# Designing a minibinder for 2-amino-4-hydroxy-6-hydroxymethyldihydropteridine diphosphokinase

Target, the enzyme from Actinomycetota: MNDTGTAKPVRAFLGLGSNMGDRHGLLATAVDELPGIYAVSGLYETAPVGGPIQEPYFNLVAEIHTHLSPYDLLHACQDLEKSAGRVRLERWGPRTLDIDILLYGQLQLGDPDLTVPHPRMYERAFVLHPLAELAPELLPENWESAVAEQSIQRLGDWSLFSSSQ

Starting binder: SEEELEEAYDVLSQAASALAWIFLRLPQSDDPEERRIAQEAFDAMREVNRLMDRVEAELAEERRR

Computed backbone of the complex, before any changes:
């Protein structure tokens, strides 16, 4: 299938996070390998959700323009998560990269395996802050106050952390 | 039961996602009533998220038994 005049790619948004190992390196590898990268937010640091305090999460949002179906995109994201865990921790270790599909065009899909819009995206500062950089039109006007109690810090533009300088 | 709580969480997740979708479709409307519906859908989604938190807490209790 060729894309010359037959189909437009879908605008999708992915939330990426890492809280173990070489956090920004893991995110950089994922961004480099994701198909259809169009824009990447700045990098953010947040406290881990739930449980004892661990290393803070690094979070970003990526906008992609993709020809992959929603499930093919899910599988690509899952493959990247699996590779990041195995590559960084060799044979053993917890996964250190999380990739969530936040939005896939204007699709509404409510499968247990894949739910878009992501059901928790609008309650999470670590989604809303980076998303506002890429697509502020997708956020409610009062979004900052809604997540104001969540600790978050912008570390800088993604170009400062990417492996291809 | 654990099974029933897991099913409830999945259904609530689908509901939150659907309400988010309504918000995403309507807030760019020129019609003030449609913008109000979008805001109410967003507020309802936040209430569903709170229910999801309660179900998660109850699942954690069930799994410790």
């Amino acid at each position: 299938m060729n894309d010359t005049g037959t189909a437009k790619p879908v605008r999708a948004f992915l939330g990426l996070g890492s809280n173990m190992g070489d956090r920004h390196g893991l995110l950089a590898t994922a961004v480099d390998e994701l198909p259809g990268i169009y824009a990447v937010s700045g990098l953010y640091e947040t406290a881990p959700v739930g449980g004892p305090i661990q290393e803070p999460y690094f979070n970003l949002v990526a906008e992609i323009h993709t020809h992959l179906s929603p499930y093919d995109l899910l599988h690509a994201c899952q493959d990247l998560e699996k590779s990041a865990g195995r590559v960084r921790l060799e044979r053993w270790g917890p996964r250190t990269l999380d990739i969530d599909i936040l939005l896939y065009g204007q699709l509404q899909l409510g499968d247990p395996d894949l739910t878009v819009p992501h059901p928790r995206m609008y309650e999470r500062a670590f989604v809303l802050h980076p998303l506002a950089e890429l697509a502020p039109e997708l956020l409610p006007e009062n979004w900052e106050s809604a997540v104001a109690e969540q600790s978050i810090q912008r570390l800088g533009d993604w170009s400062l952390f990417s492996s291809s300088q | 039961s654990e099974e029933e709580l897991e099913e409830a969480y999945d259904v609530l997740s689908q509901a939150a996602s659907a309400l988010a979708w309504i918000f995403l479709r309507l807030p760019q409307s020129d019609d003030p009533e449609e913008r109000r519906i979008a805001q109410e859908a967003f507020d309802a989604m936040r209430e569903v998220n709170r229910l999801m938190d309660r179900v998660e807490a109850e699942l954690a209790e069930e799994r410790r038994r």

All structures here are computed, and every verdict on binding is a prediction from a modeled interface score, not a measurement.

## Candidate 1

How does the starting binder fare with p.Leu24Ile/p.Asp53Asn?

Result: It is inferior by the score, so the start remains the working design. In helix 1, Leu24 rests against target Pro117 and Leu138; isoleucine trades Leu138 for Leu103 and Tyr122. In helix 2, Asn53 reduces a salt bridge with target Arg120 to a hydrogen bond. The lost charge pairing may matter, though neither change is tested alone.

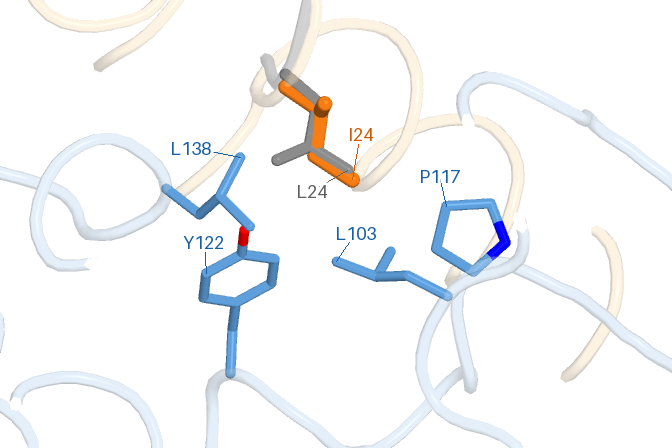
p.Leu24Ile (old side chain gray, new orange) beside target Leu103, Pro117, Tyr122 and Leu138 (blue). These views use one predicted model apiece and draw its polar contacts as dashes; only those that persist from model to model count as bonds in the text.

## Candidate 2

What follows from p.Ser17Gln/p.Arg46Tyr, one change in each helix?

Result: The candidate is far inferior by the score and cannot be placed reliably. Ser17 ordinarily hydrogen-bonds to target Gln108 and the backbone of Val116 and Pro117, whereas Arg46 only grazes target Ala146. Glutamine may be too long for the serine's niche.

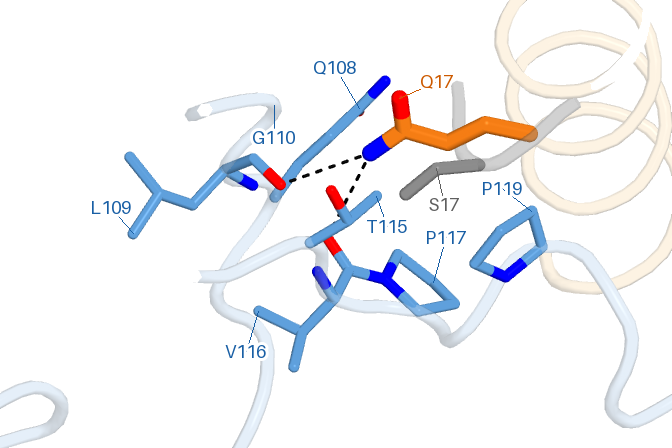
p.Ser17Gln near target Gln108, Val116 and Pro117.

## Candidate 3

Where does p.Ala18Asn/p.Leu24Gln/p.Arg25Gln/p.Gln28Tyr rank?

Result: By the score, it is markedly inferior. Asn18, Gln24 and Gln25 hydrogen-bond to target Gln108, Tyr122 and Gln106 respectively, and loop residue Tyr28 meets target Glu141. However, position 24 leaves target Pro117 and Leu138, and binder Tyr9 and Gln14 lose their hydrogen bonds. A polar amide may suit the greasy patch around position 24 poorly.

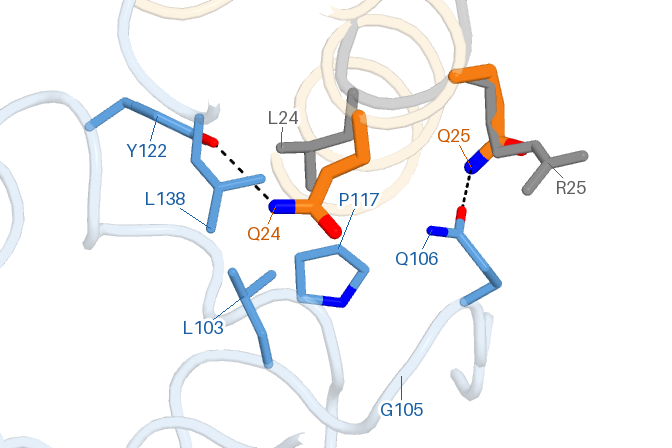
p.Leu24Gln/p.Arg25Gln with target Leu103, Gln106, Pro117, Tyr122 and Leu138.

## Candidate 4

What is the effect of p.Ala20Leu/p.Leu24Phe/p.Arg25Lys/p.Asp53Ser?

Result: This combination proves far inferior by the score. Leu20 adds target Met121 to its neighbors, Phe24 adds Leu103 and Tyr122, and Lys25 keeps the hydrogen bond to Gln106. Ser53 can hydrogen-bond to target Arg120 but cannot pair with its charge. That may contribute, but the contacts do not explain so large a drop.

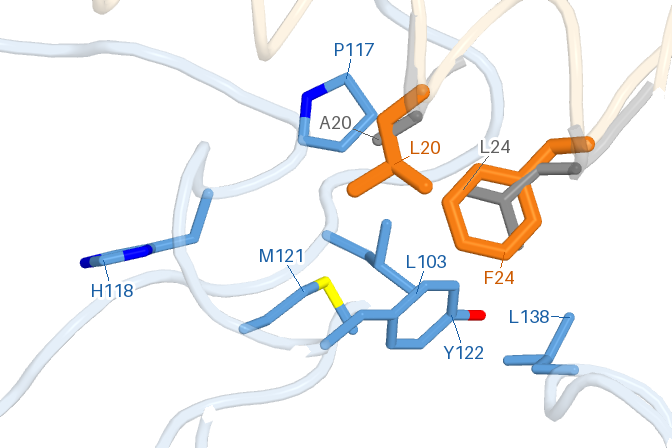
p.Ala20Leu/p.Leu24Phe among target Leu103, Pro117, Met121, Tyr122 and Leu138.

## Candidate 5

How does p.Gln14Asp/p.Ala16His/p.Leu24Val/p.Asp53Asn compare with the working design?

Result: It is greatly inferior by the score, with no trustworthy bound arrangement. The original residues contact target Gly110 (Gln14), Pro119 (Ala16), Pro117 and Leu138 (Leu24), and Arg120 (Asp53). Histidine might crowd Pro119, but with so many contacts altered, the cause stays open.

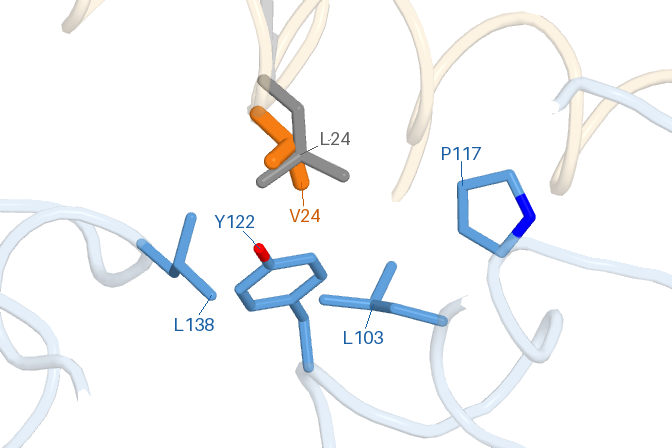
p.Leu24Val, laid onto the earlier design's pose, near target Pro117 and Leu138.

## Candidate 6

What happens when helix 1 carries p.Ser13Pro/p.Leu24Arg?

Result: The score rates it far inferior, and its placement is uncertain. Ser13 normally lies against target Pro119. Proline tends to disrupt a helix, and arginine brings a charge to the nonpolar patch Leu24 occupies, so either could be responsible.

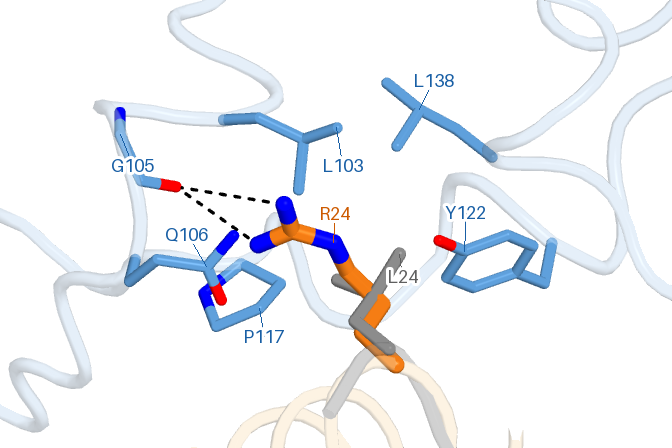
p.Leu24Arg beside target Leu103, Pro117, Tyr122 and Leu138.

## Candidate 7

How is p.Tyr9Phe/p.Ser17Asp/p.Arg25Gln/p.Arg46Gly judged?

Result: It is inferior by a wide margin on the score, and no dependable complex emerges. Phe9 lacks the hydroxyl with which tyrosine can bond to target Arg120. Asp17 offers a negative charge where serine probably donates a hydrogen bond to the target backbone, and Gly46 may loosen helix 2. Their shares cannot be separated.

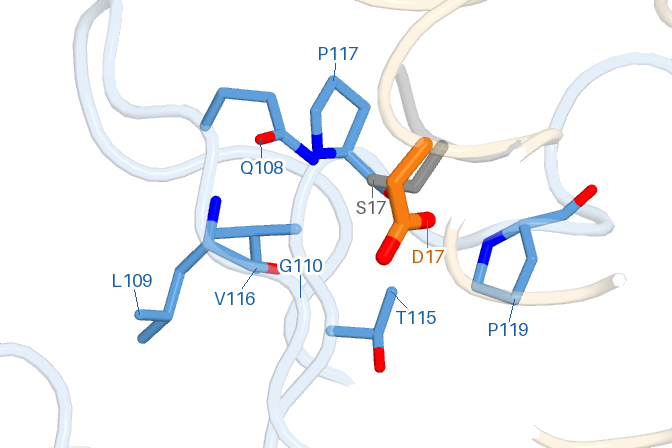
p.Ser17Asp, laid onto the earlier design's pose, near target Gln108, Val116 and Pro117.

## Candidate 8

What does p.Met45Arg/p.Asp53Glu do in helix 2?

Result: The pair is far inferior by the score. Arg45 keeps methionine's contact with target Tyr122 and adds a salt bridge to Glu123. Glu53, though still acidic, only brushes target Arg120, and binder Met52 loses its hold on that residue. Side-chain length may therefore matter at position 53 as well as charge.

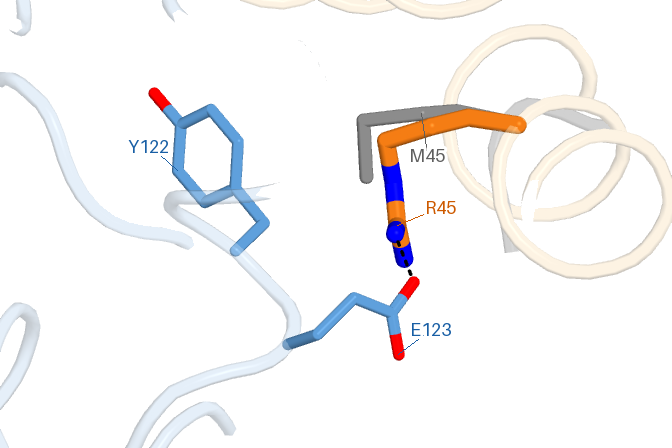
p.Met45Arg with target Tyr122 and Glu123.

## Candidate 9

Where does p.Ala20Ile/p.Gln28His stand?

Result: It is superior by the score and becomes the working design. Ile20 keeps alanine's contacts with target Pro117 and Tyr122 and also reaches Pro119 and Met121. His28, like glutamine, only skims target Glu137. Elsewhere, binder Arg46 gains a salt bridge to target Glu123, and Leu24 shifts from Pro117 to Leu103. Fuller nonpolar packing at position 20 is a plausible reason, although leucine there does not rescue candidate 4.

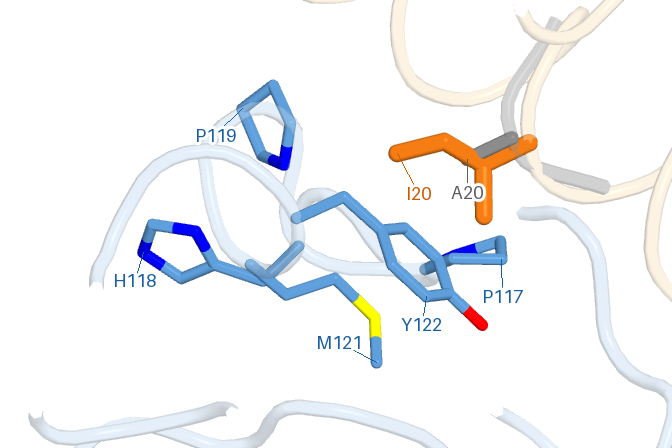
p.Ala20Ile among target Pro117, Pro119, Met121 and Tyr122.

## Candidate 10

How does the new working design respond to p.Ser13Leu/p.Leu24Phe?

Result: The variant is far inferior by the score and has no convincing docked position. Both changes add bulk, one against target Pro119 and the other where Leu24 meets target Leu103 and Leu138. Crowding at either site could keep helix 1 from seating.

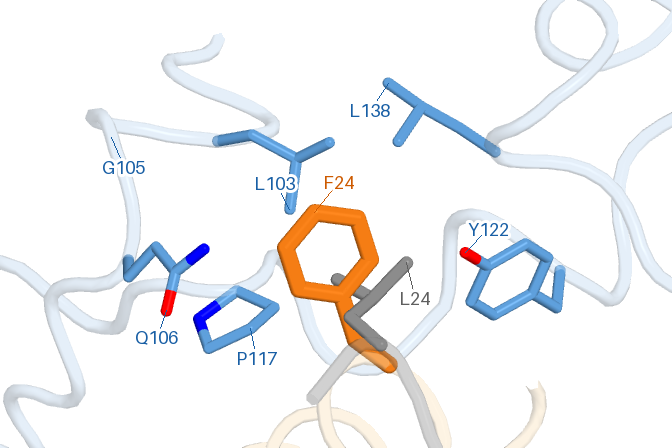
p.Leu24Phe near target Leu103, Pro117, Tyr122 and Leu138.

## Candidate 11

What comes of p.Ser13Met/p.Gln14Leu/p.Trp21Phe/p.Phe42Trp?

Result: By the score, this one is sharply inferior. All four positions keep their packing partners, but Leu14 cannot hydrogen-bond to the backbone of target Gly110, nor Phe21 to that of Gln106. Binder Arg46 also loses its salt bridge. Nonpolar contact alone apparently does not replace these polar links.

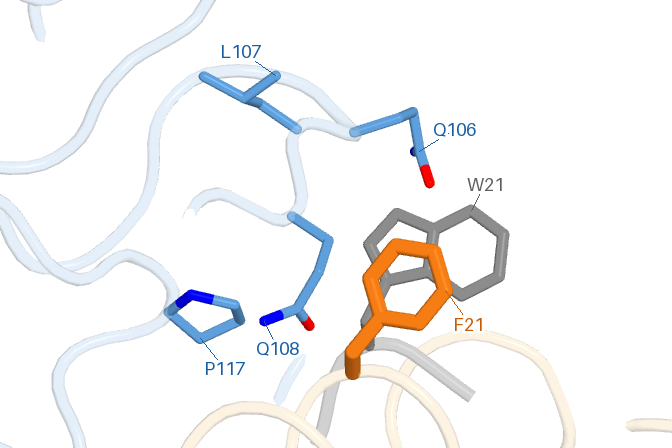
p.Trp21Phe with target Gln106, Gln108 and Pro117.

## Candidate 12

What is the verdict on p.Ser17Trp/p.Leu24Met?

Result: It is far inferior by the score, and the model cannot settle on a complex. Methionine keeps position 24 nonpolar, but tryptophan puts a large ring where serine fits against target Gln108, Val116 and Pro117. That makes position 17 the likelier cause.

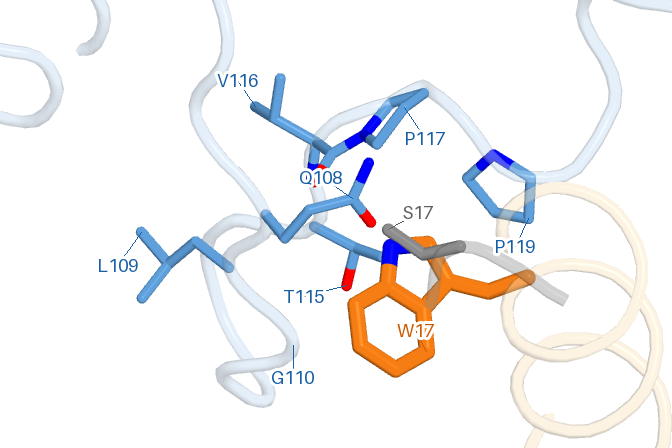
p.Ser17Trp beside target Gln108, Val116 and Pro117.

## Candidate 13

How does p.Arg46Leu/p.Glu47Gln in helix 2 compare?

Result: The score is essentially level, and the working design stands. Leu46 gives up the salt bridge to target Glu123 and only grazes Tyr122, while position 47 has no lasting target contact either way. That bridge appears dispensable, as do the bonds binder Asn49 loses to target Arg120.

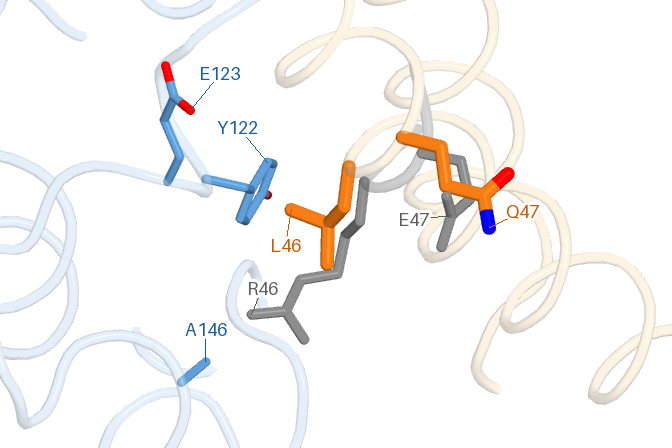
p.Arg46Leu/p.Glu47Gln with target Tyr122, Glu123 and Ala146.

## Candidate 14

What do the two alanines of p.Ser17Ala/p.Leu24Ala bring?

Result: They leave the binder far inferior by the score. Ala17 touches target Pro117 but makes none of serine's hydrogen bonds, and Ala24 is too short to reach target Leu103 or Leu138. Small size alone may not suffice at position 17, though the lost packing at 24 could equally explain the drop.

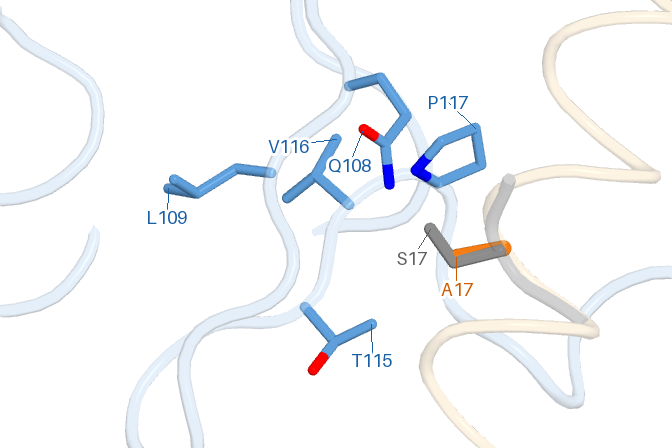
p.Ser17Ala near target Gln108, Val116 and Pro117.

## Candidate 15

How does p.Ser13Ala/p.Arg25Gln/p.Phe42Leu/p.Asn49Val fare?

Result: It is comparable by the score and is not adopted. Ala13 still meets target Pro119, Gln25 still bonds to Gln106, and Leu42 still covers Tyr122 and Pro140. Val49 forfeits asparagine's hydrogen bonds to target Pro119 and Arg120, suggesting that they are not essential.

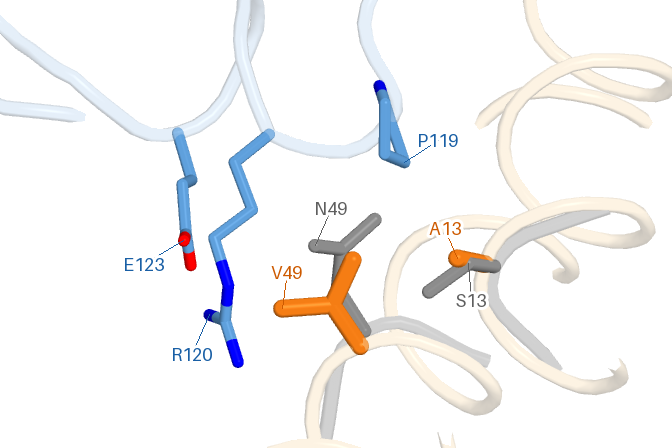
p.Ser13Ala/p.Asn49Val with target Pro119, Arg120 and Glu123.

## Candidate 16

What about p.Ser13Ala/p.Phe42Leu/p.Met45Ala/p.Asn49Val?

Result: The score shows no real difference, so the working design is kept. Ala13 and Leu42 retain their partners, Val49 lies against target Arg120 and Glu123, and Ala45 no longer reaches target Tyr122. This stretch of helix 2 seems to tolerate smaller nonpolar side chains.

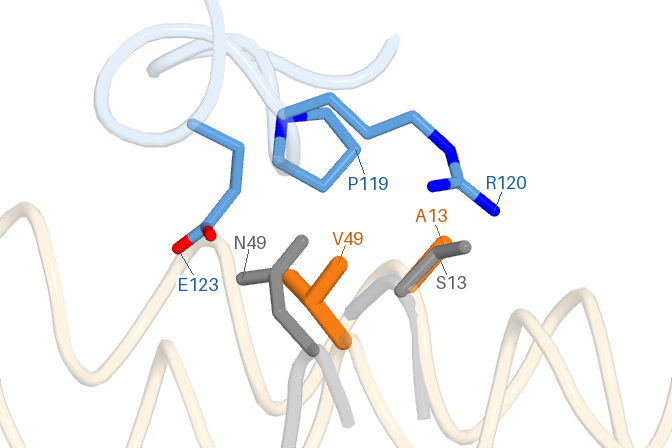
p.Ser13Ala/p.Asn49Val beside target Pro119, Arg120 and Glu123.

## Candidate 17

Where does p.Ser13Ala/p.Arg25Gln rank by itself?

Result: It is on a par by the score, and the working design stays. The contacts with target Pro119 and Gln106 both persist. Position 13 evidently needs no hydroxyl, and position 25 no positive charge.

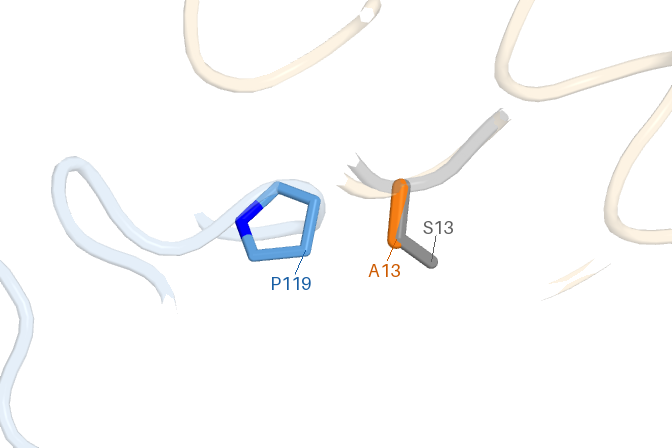
p.Ser13Ala against target Pro119.

## Candidate 18

What results from p.Ser13Ile/p.Ser17Met/p.Phe42Leu/p.Met45Trp?

Result: The score marks it as far inferior, with no reliable fit to the target. Leu42 is tolerated in other candidates, so suspicion falls on the added bulk: Ile13 by target Pro119, Met17 in serine's hydrogen-bonding niche, and Trp45 by target Tyr122.

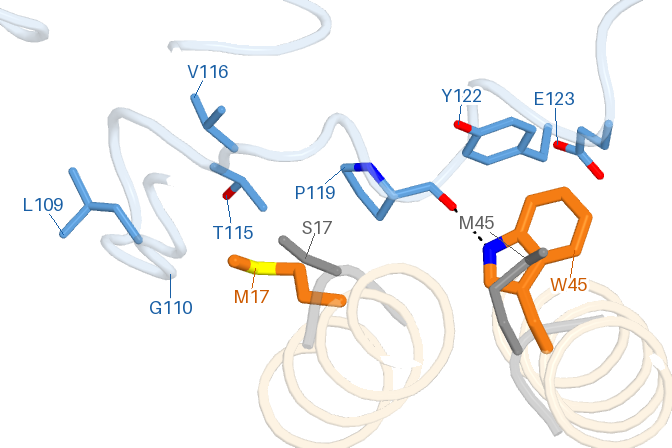
p.Ser17Met/p.Met45Trp with target Val116, Pro119, Tyr122 and Glu123.

## Candidate 19

How does p.Ser13Ala/p.Pro27Gln/p.Arg46Leu/p.Glu47Gln compare with the working design?

Result: It is superior by the score, and all four changes are carried forward. At the end of helix 1, Gln27 hydrogen-bonds to the backbone of target Glu137, where proline has no lasting contact. Ala13 stays on target Pro119, Leu46 and Gln47 make no persistent contact, and binder Arg50 takes over the salt bridge to target Glu123. Because the other three changes appear in neutral candidates, Gln27 is the likeliest contributor, though it is never tested alone.

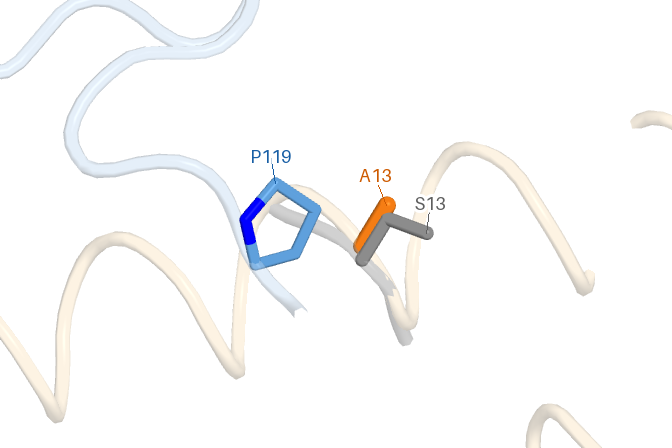
p.Ser13Ala next to target Pro119.

## What the target wants from a binder

The best design is candidate 19, which differs from the start by p.Ser13Ala/p.Ala20Ile/p.Pro27Gln/p.Gln28His/p.Arg46Leu/p.Glu47Gln and has a confidently predicted interface.

Final binder: SEEELEEAYDVLAQAASALIWIFLRLQHSDDPEERRIAQEAFDAMLQVNRLMDRVEAELAEERRR

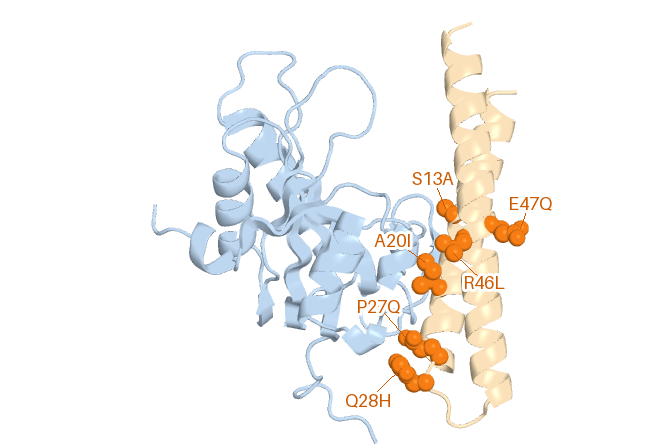
The whole final complex, with the target pale blue, the binder pale orange and side chains that differ from the start as orange spheres.

The predictions favor a first helix that fits closely along target Val116 to Tyr122. They prefer small residues at binder positions 13 and 16, facing target Pro119, and serine at 17, bonded to target Gln108 and the nearby backbone. Isoleucine suits position 20, among the target's prolines and Tyr122, and leucine suits 24, against Leu138. Phe23 adds packing on target Tyr122 and Pro140.

Polar links to the target backbone surround this core: Gln14 to Gly110, Trp21 to Gln106, and Gln27 and His28 to Glu137. Target Arg120 is held by binder Tyr9, Asp53 and Glu56, with aspartate preferred at 53. Positions 25, 42, 45, 46, 47 and 49 tolerate at least some substitutions.

The predictions disfavor bulk or proline at 13, replacing Ser17, Leu24 or Asp53, and trading the hydrogen bonds of Gln14 and Trp21 for nonpolar contact. Since every candidate combines changes, these preferences are inferences from recurring patterns.